This document concerns a pentapeptide repeat-containing protein from Eggerthellaceae and a nanobody designed to bind it.

Target sequence: MTRLTHDPFATPPLRPAAPAPLRDPAPLDPMRALTWEPGDEPWENVEVAGLDASGRPLVELEVSGARLADCRLAGCDLTGASFADVSFERCDLSNATLDRASFARCSLRDCKLTGASLMEASLENVAMTDCACGLCGLNQVRLRAFSAQTCDFSGADLSEATLRHVTLDDVRLIGTSFFRTALAGIDLTSCTLEGIVLSDAMDEVAGAKLDLYQAAALARRLGVIIQE

Starting nanobody, with residues numbered straight along the chain: QVQLVESGGGLVQAGGSLRLSCAASGSTFSVDTMGWYRQAPGKQRDFLAVIYSSGSTSYADSVKGRFTISRDNAKNTAYLQMNSLKVEDTAVYYCAAIFEDNLNTLYWGQGTQVTVSS

The two are predicted to dock like this:
Amino acid sequence: MTRLTHDPFATPPLRPAAPAPLRDPAPLDPMRALTWEPGDEPWENVEVAGLDASGRPLVELEVSGARLADCRLAGCDLTGASFADVSFERCDLSNATLDRASFARCSLRDCKLTGASLMEASLENVAMTDCACGLCGLNQVRLRAFSAQTCDFSGADLSEATLRHVTLDDVRLIGTSFFRTALAGIDLTSCTLEGIVLSDAMDEVAGAKLDLYQAAALARRLGVIIQE
Amino acid sequence: QVQLVESGGGLVQAGGSLRLSCAASGSTFSVDTMGWYRQAPGKQRDFLAVIYSSGSTSYADSVKGRFTISRDNAKNTAYLQMNSLKVEDTAVYYCAAIFEDNLNTLYWGQGTQVTVSS
């Protein structure tokens, strides 16, 4: 009762800040990307088109001000990478490792992140549109001022995550784990919410906004018998 | 020792064509990625074209539509077909390669001169 009316963690949606505009960006030399080592000069104010660095070690990559378009980064090791003011368009990050990566003011449009790992990553002011994120590992991810529209997170692991100022619009959450992830203040009414993984107490859904069909499905898990 | 040897350079009239070759030798490993660069006198070395192990390619804007990179994996060789050449294409052209056994090392050729006369 009082918990629902006085939840200090219930936060309204907040539109993510967009990446800062690029200032006369130069094209990135592909061989510079392909020979990356930690400590190399950051990628600053660059355009990256058609880069194929699939499977490459890009550990602790630093990017500040970039547009990545049609890049293939499948299976890359991006552990600890830092992205600030970056747009990703039609990029393939499937099965990439982005554990402990940092994203600040980033946009991802029409990107594939299927099977990517973002464990303990931090995403602040990030907007995703038309992205495939099925089976993503997002355990202990921290999202702040985050939006996803027409994205698929089916089978993703969002357990033990911290979600603040999050907007989900037409997102698929089929079999998605929210184990120990508070959903207070999040409007899930436009989402496909089926078979989600929760703790036995189901405290994760306290303060979330659901439609009647979604609420009935969750009530059945508690043993409630629902009459039409 | 790994060596990259460029060939096919020379003097050509504006509007003409040249085909450069870059053969990699001295390695038992396949080439992963090959690229072409050029350097005009007093200028920085410029990226022109790259061909990845997947066969996909990227080009600098200055040469798109005029230059085509290709590769023959059996010979560890890359080619640069240069059409519609302009006087400003005059430079030393360099091949670069990354090999599968040492993905962090970029190898360079010695360069071949291309001179375009009006």

Every structure and every verdict on binding below is a computed prediction; nothing here was measured at the bench.

### Candidate 1: A96I + N104E

In the starting nanobody, which is the first parent sequence, two CDR3 residues change: small A96 becomes I, and neutral N104 becomes the acidic E. Does the pair help?

It comes out behind in the prediction. The binder's A96 only grazes the target's M31, and I96 makes fuller contact there. N104 lies loosely near the target's L34, T35, W36 and E37, whereas E104 ends up close to E37, which carries the same charge. That repulsion may contribute to the result. The binder's T33 also loses its packing on M31 and L34, and I98 loses M31. The parent sequence is unchanged.

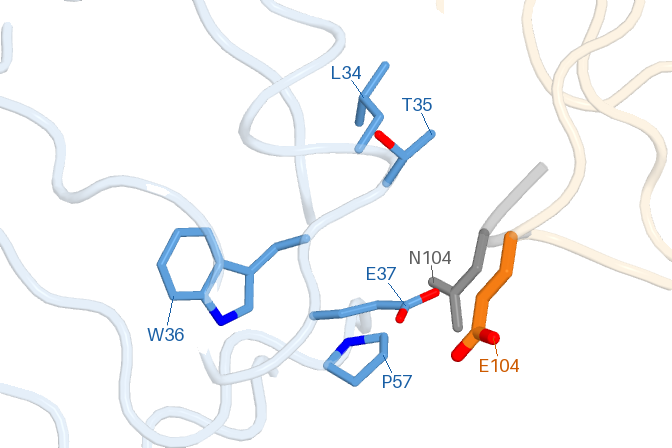
Close-up of N104E with the old side chain gray, the new one orange, and the target's L34, T35, W36, E37 and P57 blue. The close-ups each come from a single predicted structure, whose polar contacts are dashed; the text goes by what most predictions agree on, which may be fewer bonds.

### Candidate 2: Y52W + L103F + N104R

Now Y52 in CDR2 is exchanged for a larger aromatic, L103 in CDR3 for an aromatic, and N104 for a positively charged residue. What does the calculation make of all three?

They are strongly disfavored by the calculation. In the parent sequence, Y52 packs against the target's L34, L51 and D52, L103 lies against R56, and N104 has only light contacts. The model cannot place the new version with confidence, so there are no new contacts to compare. R104 might have been expected to suit the target's acidic E37, so the contacts leave this result unexplained. The parent sequence stays.

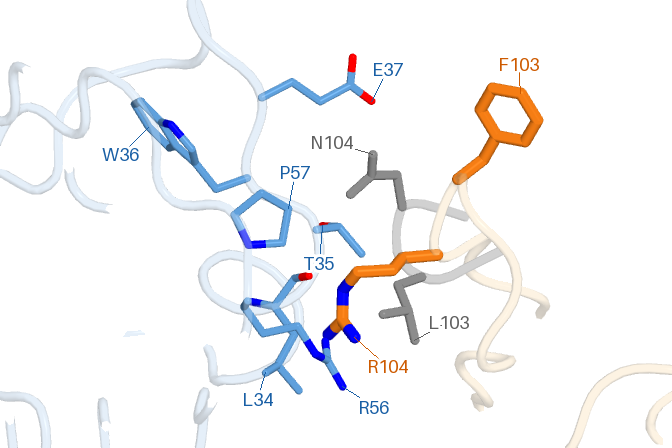
Close-up of N104R and L103F laid onto the earlier design's pose, with the target's L34, T35, W36, E37, R56 and P57.

### Candidate 3: S56K + I98Y + L106M

This candidate puts a lysine at S56 in CDR2 and makes two replacements in CDR3, I98Y and L106M. Are these good exchanges for this surface?

The trio underperforms in silico by a wide margin. Before the change, the binder's I98 packs on the target's M31, L34 and T35, L106 packs on M31, and S56 comes only lightly near D52. Afterwards the predicted placement is too uncertain to read. Tyrosine is larger and more polar than isoleucine, which may suit the mostly nonpolar contacts of I98 less well, but the three replacements cannot be separated. The parent sequence is kept.

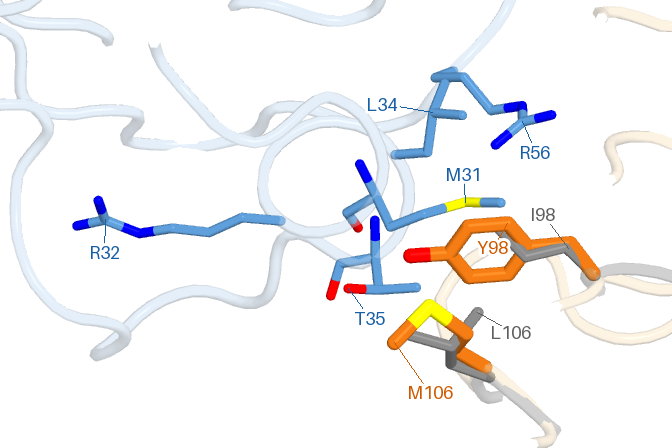
Close-up of I98Y and L106M laid onto the earlier design's pose, with the target's M31, R32, L34, T35 and R56.

### Candidate 4: S58G + L106I

S58 in CDR2 loses its side chain altogether by becoming glycine, while L106 in CDR3 is swapped for its isomer, isoleucine. How does the balance fall?

It comes out behind in the prediction. The side chain of the binder's S58 hydrogen-bonds to the backbone of the target's A49 and G50, and G58 keeps no lasting contact. I106 still packs on the target's M31 and adds T35. Since glycine has no side chain to make the lost hydrogen bonds, their absence may outweigh the small gain at 106. The parent sequence remains in place.

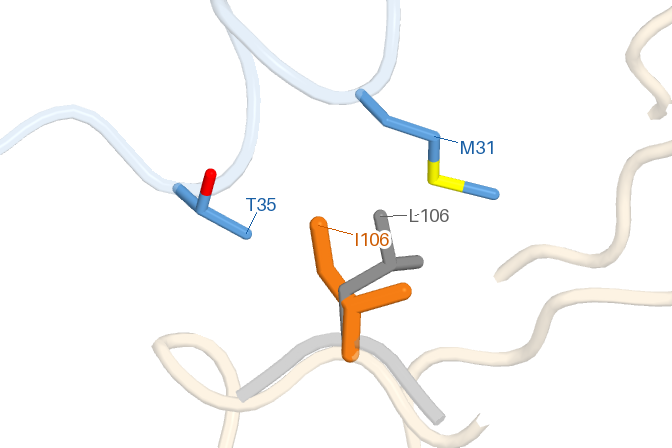
Close-up of L106I with the target's M31 and T35.

### Candidate 5: I98N + N104P + T105L

Three neighboring CDR3 positions change here: I98 becomes polar, N104 becomes proline, and T105 becomes a larger nonpolar residue. Would you keep this loop?

The calculation disfavors it heavily. The binder's I98 had packed on the target's M31, L34 and T35, but N98 merely brushes L34 and R56. P104 keeps slight contact with L34 and T35, and L105 loses the faint contact T105 had with T35. A new hydrogen bond from the binder's T33 to the target's R56 does not rescue the candidate. A polar side chain at 98 is probably a poor partner for M31 and L34. The parent sequence carries on.

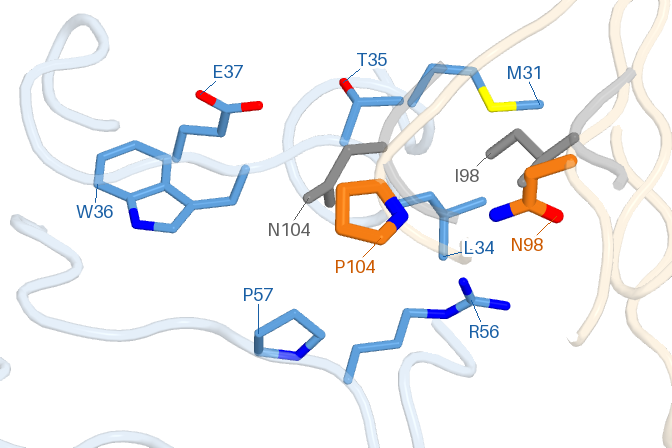
Close-up of I98N and N104P with the target's M31, L34, T35, W36, E37, R56 and P57.

### Candidate 6: S54G + S58R + I98V

Two CDR2 serines are replaced, one by glycine and one by arginine, and I98 in CDR3 is trimmed to valine. Can the interface absorb this?

Not according to the model, where the candidate falls far behind. In the parent sequence, the binder's S54 hydrogen-bonds to the target's D52, S58 bonds to the backbone of A49 and G50, and I98 packs on M31, L34 and T35. No dependable arrangement emerges for the new version. G54 has no side chain with which to replace the bond to D52, a likely handicap, though the share of each replacement is unknown. The parent sequence does not change.

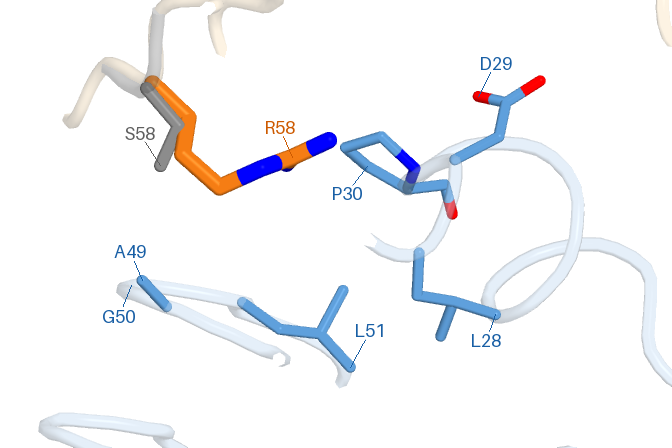
Close-up of S58R laid onto the earlier design's pose, with the target's L28, D29, P30, A49, G50 and L51.

### Candidate 7: T33W + A96I + N104Y

Here the binder gains bulk at three places: T33 in CDR1, and A96 and N104 in CDR3. Is more side chain better?

This version underperforms in silico, and badly. T33 had packed on the target's M31 and L34, A96 had lightly met M31, and N104 had hovered near L34, T35, W36 and E37. With the replacements, the model commits to no clear pose. The added bulk may be too much for this part of the interface, but no single replacement can be blamed. The parent sequence holds.

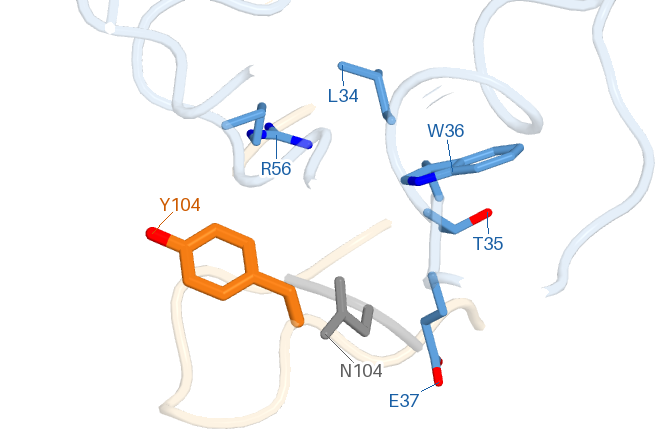
Close-up of N104Y laid onto the earlier design's pose, with the target's L34, T35, W36, E37 and R56.

### Candidate 8: T33D + T105V + L106I

T33 in CDR1 takes on a negative charge, while T105 and L106 in CDR3 become the branched nonpolar residues V and I. What follows?

The candidate lands far behind in the prediction, again without a trustworthy pose. The binder's T33 sits against the target's M31 and L34, L106 against M31, and T105 barely reaches T35. A charged D33 is likely to be a poor match for nonpolar M31 and L34, although the other two replacements may also matter. The parent sequence is retained.

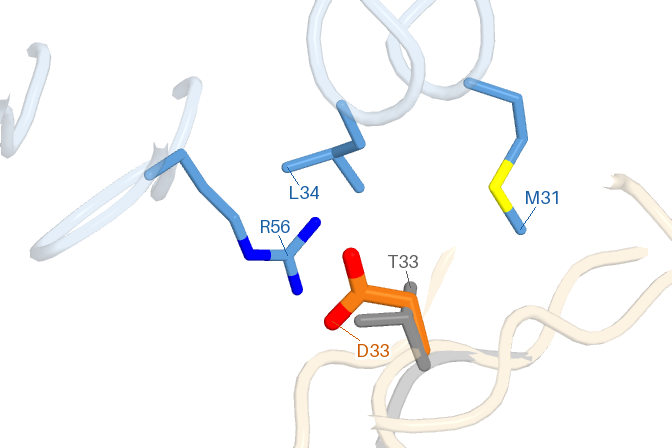
Close-up of T33D laid onto the earlier design's pose, with the target's M31, L34 and R56.

### Candidate 9: S30G + I98L

S30 in CDR1 becomes glycine and I98 in CDR3 becomes leucine, a side chain of the same size and greasiness. Does so modest a pair register?

It does: the pair is favored by the calculation. S30 has no lasting contact with the target, and neither does G30. L98 packs on the same three target residues as I98 did: M31, L34 and T35. The listed contacts therefore do not explain the gain, nor do they show which replacement brings it. Both are carried forward, so the parent sequence now contains G30 and L98.

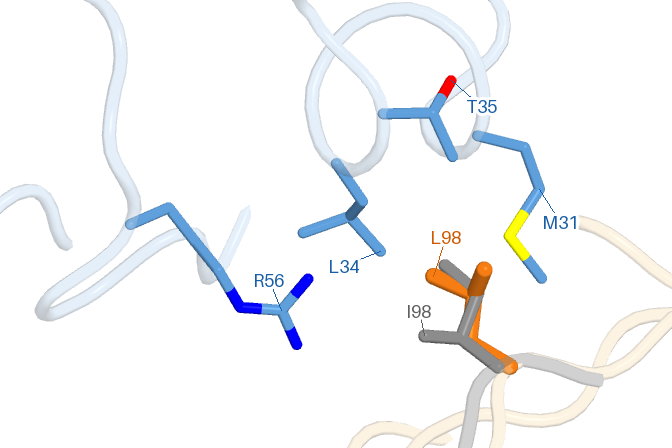
Close-up of I98L with the target's M31, L34, T35 and R56.

### Candidate 10: D32N + L106N

From the new parent sequence, D32 in CDR1 and L106 in CDR3 both become asparagine. One replacement removes a charge, the other a nonpolar side chain. Can the binder spare them?

The calculation says no, disfavoring the pair by a large margin. The binder's D32 forms a salt bridge with the target's R56, and L106 packs on M31. The altered binder has no confidently predicted position. Neutral N32 cannot form a salt bridge, which probably hurts, but polar N106 may share the responsibility. The parent sequence still has D32 and L106.

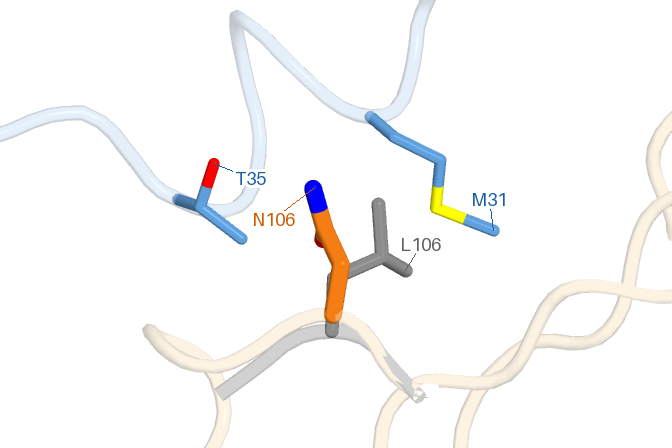
Close-up of L106N laid onto the earlier design's pose, with the target's M31 and T35.

### Candidate 11: G35V + V50A + L106V

This candidate adds a side chain at G35 in CDR1, trims V50 in CDR2 to alanine, and shortens L106 in CDR3 to valine. Do these adjustments pay?

The candidate outperforms its parent in silico by a wide margin. The binder's V35 now packs on the target's M31, which G35 only skimmed. A50 has lighter contact with P30 than V50 had, but Y52 now reaches P30 as well. V106 keeps the packing on M31. There are costs: S58 loses its hydrogen bond to the backbone of A49, and the binder's D61 comes close to the like-charged E47. The extra nonpolar contact at V35 may help, though the three replacements were tested only together. All three join the parent sequence.

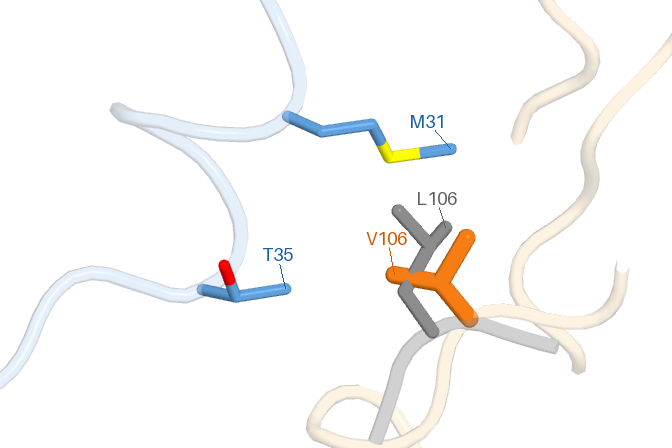
Close-up of L106V with the target's M31 and T35.

### Candidate 12: V35F + A96I

If valine fits at 35, what about a phenylalanine there, along with isoleucine at A96 in CDR3?

The pair falls far behind in the prediction. The binder's F35 packs on the target's M31 and also gains L34, while I96 touches M31 as lightly as A96 did. Elsewhere, Y52 loses P30 and L98 loses M31. The larger aromatic ring may disturb its neighbors, giving up more than it gains. The parent sequence keeps V35 and A96.

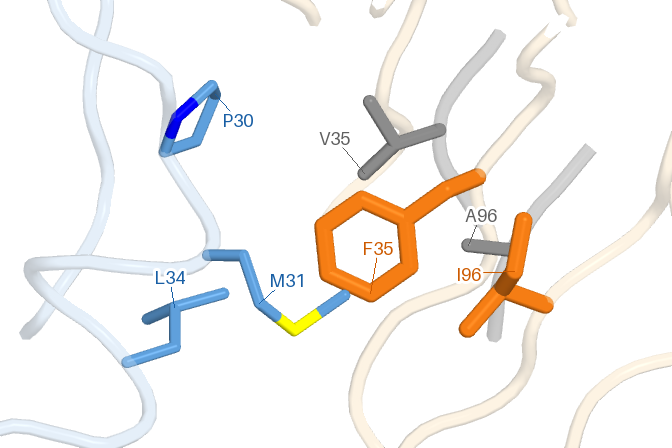
Close-up of V35F and A96I with the target's P30, M31 and L34.

### Candidate 13: Y52K + A97S

Y52 in CDR2 gives up its aromatic ring for a positive charge, and A97 in CDR3 becomes serine. Could lysine profit from the acidic D52 on the target?

Any such benefit fails to show, and the candidate is strongly disfavored by the calculation. The binder's Y52 packs on the target's P30, L34, L51 and D52, while A97 has a marginal contact with M31. The new version yields no reliable pose. Losing the aromatic surface at 52 is a plausible reason, with A97S as a possible contributor. The parent sequence stands.

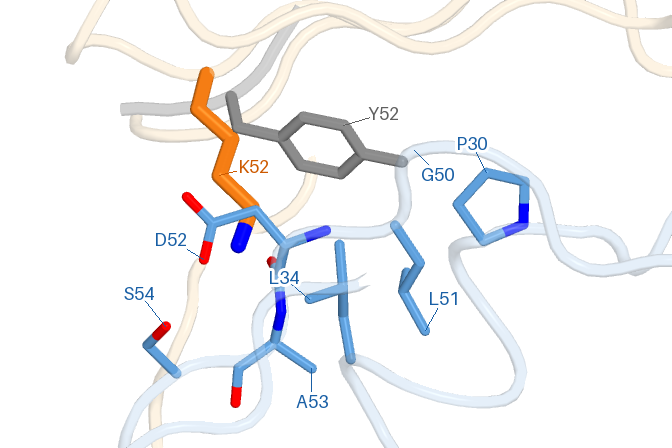
Close-up of Y52K laid onto the earlier design's pose, with the target's P30, L34, G50, L51, D52, A53 and S54.

### Candidate 14: S54L + A96H

S54 in CDR2 becomes a nonpolar leucine, and A96 in CDR3 becomes histidine. Which matters more at 54, size or polarity?

The result points toward polarity, as the candidate greatly underperforms in silico. The binder's S54 hydrogen-bonds to the target's D52, and L54 finds no stable contact in its place. H96 still meets M31 only weakly, as A96 did. Leucine's side chain cannot form hydrogen bonds, so the lost partner for D52 is a likely cause, though A96H is not ruled out. The parent sequence is left as it was.

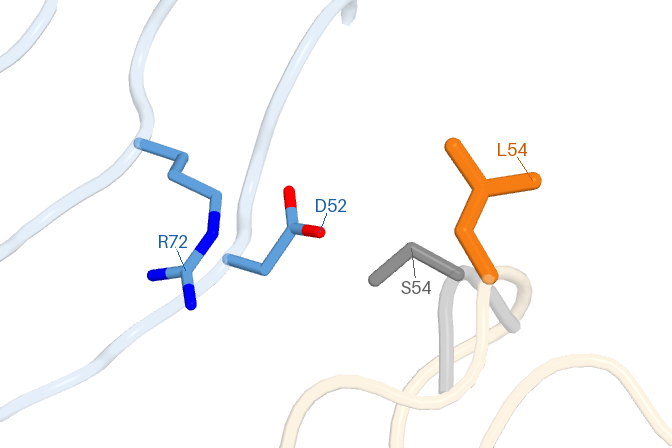
Close-up of S54L with the target's D52 and R72.

### Candidate 15: A50P + Y52N + L103Y

Two CDR2 replacements, A50P and Y52N, are combined with L103Y in CDR3. Does the binder stay where it was?

It does not, and it comes out far behind in the prediction. The model moves it to a different pose, in which the binder's P50 packs on the target's N95 and G115, N52 has slight contact with S94 and N95, and the backbone of Y103 hydrogen-bonds to R172. In the parent sequence, Y52 packs on P30, L34, L51 and D52, and L103 on R56. Smaller, non-aromatic N52 probably holds the original site less well, but the shift belongs to the trio. The parent sequence is not replaced.

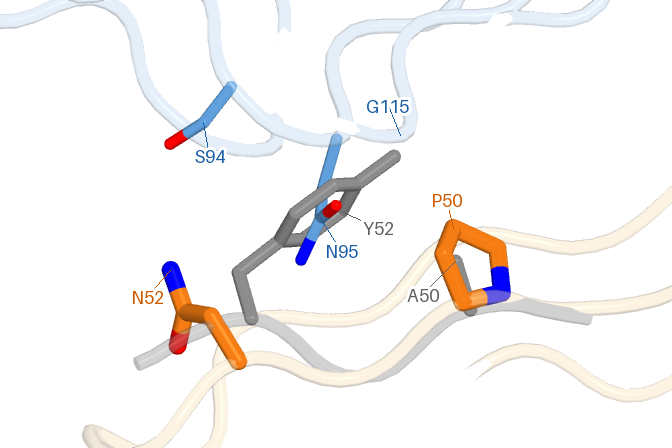
Close-up of Y52N and A50P, with the old binder laid onto the new pose and the target's S94, N95 and G115.

### Candidate 16: D32Y + Y52W

D32 in CDR1 becomes an uncharged aromatic, and Y52 in CDR2 becomes tryptophan. Can aromatic surface make up for a lost charge?

The calculation disfavors the exchange by a large margin. The binder's D32 has a salt bridge to the target's R56, and Y52 packs on P30, L34, L51 and D52. With both replaced, the model gives no pose worth interpreting. Y32 has no charge with which to keep the salt bridge, a probable weakness, while the effect of W52 remains unresolved. D32 and Y52 stay in the parent sequence.

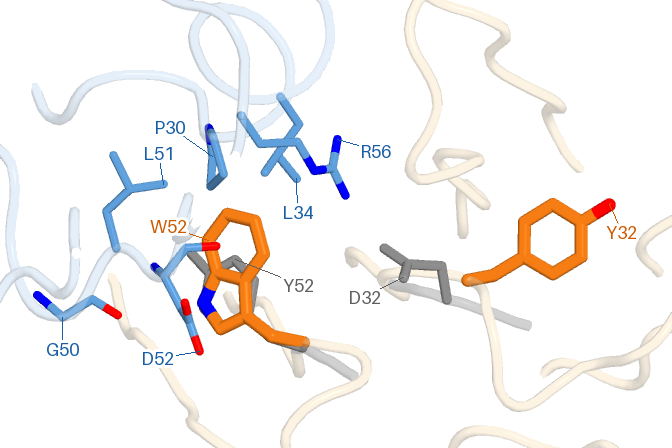
Close-up of Y52W and D32Y laid onto the earlier design's pose, with the target's P30, L34, G50, L51, D52 and R56.

### Candidate 17: V35P + S54A + S58R

V35 in CDR1 becomes proline, and in CDR2 S54 becomes alanine and S58 becomes arginine. Would you carry these forward?

The prediction argues against it, placing the candidate far behind. The binder's V35 packs on the target's M31, S54 hydrogen-bonds to D52, and S58 packs on G50. Once more, no confident arrangement appears. A54 lacks a polar group to bond with D52, which may be part of the problem, but the replacements are not separable. The parent sequence remains the one with V35, S54 and S58.

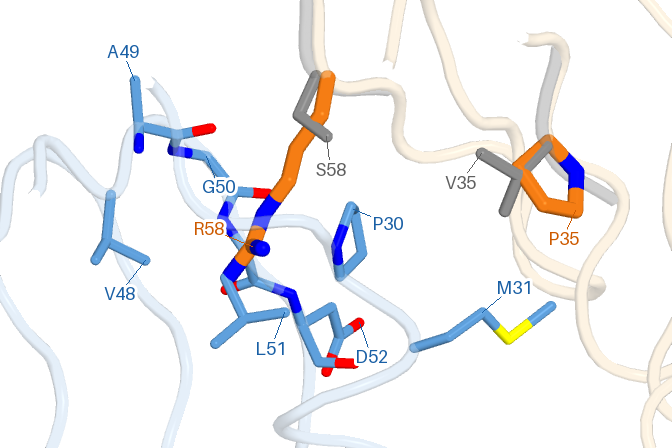
Close-up of S58R and V35P laid onto the earlier design's pose, with the target's P30, M31, V48, A49, G50, L51 and D52.

### What this target wants from a binder

The overall best is the candidate 11 sequence, which differs from the start by S30G, G35V, V50A, I98L and L106V. It is predicted to be far better than the start, but whether it really binds is unknown.

Final nanobody sequence: QVQLVESGGGLVQAGGSLRLSCAASGSTFGVDTMVWYRQAPGKQRDFLAAIYSSGSTSYADSVKGRFTISRDNAKNTAYLQMNSLKVEDTAVYYCAALFEDNLNTVYWGQGTQVTVSS

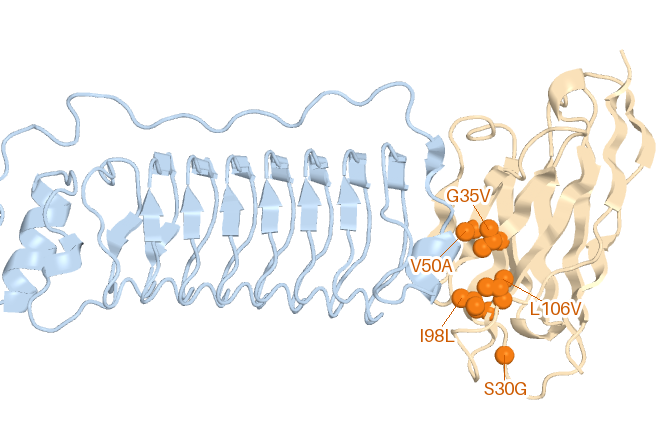
The whole final complex, with the target pale blue, the binder pale orange, and the side chains that differ from the start as orange spheres.

The predictions favor a compact nonpolar patch on the binder facing the target's M31 and L34. Leucine at 98 and valine at 35 and 106 belong to the best design. Asparagine at 98 or 106, and phenylalanine or proline at 35, appear only in candidates that fell far behind. At 33, threonine is the safer choice over tryptophan or aspartate.

Around this patch, polar contacts look worth keeping. D32 offers a negative charge to the target's R56, and both uncharged replacements accompany large losses. S54 offers a hydrogen bond to D52, and glycine, leucine and alanine all fare badly there. S58 is best left small and polar, since glycine and arginine both appear in losing candidates, yet the best design manages with fewer hydrogen bonds from it.

Y52 bridges the target's P30, L34, L51 and D52. Tryptophan, lysine and asparagine all accompany large losses, so tyrosine is favored. L103, which packs on R56, also looks better left alone than made aromatic. At 50, alanine is in the best design and proline in a candidate that moved elsewhere.

Bulk at 96 and every replacement tried at 104 coincide with losses, with acidic E104 facing a like charge on E37. Most of these lessons come from combined replacements, so they are leanings rather than proofs. The binder's Y37 and F47, which meet the target's D29 and P30, were never varied, so their importance remains untested.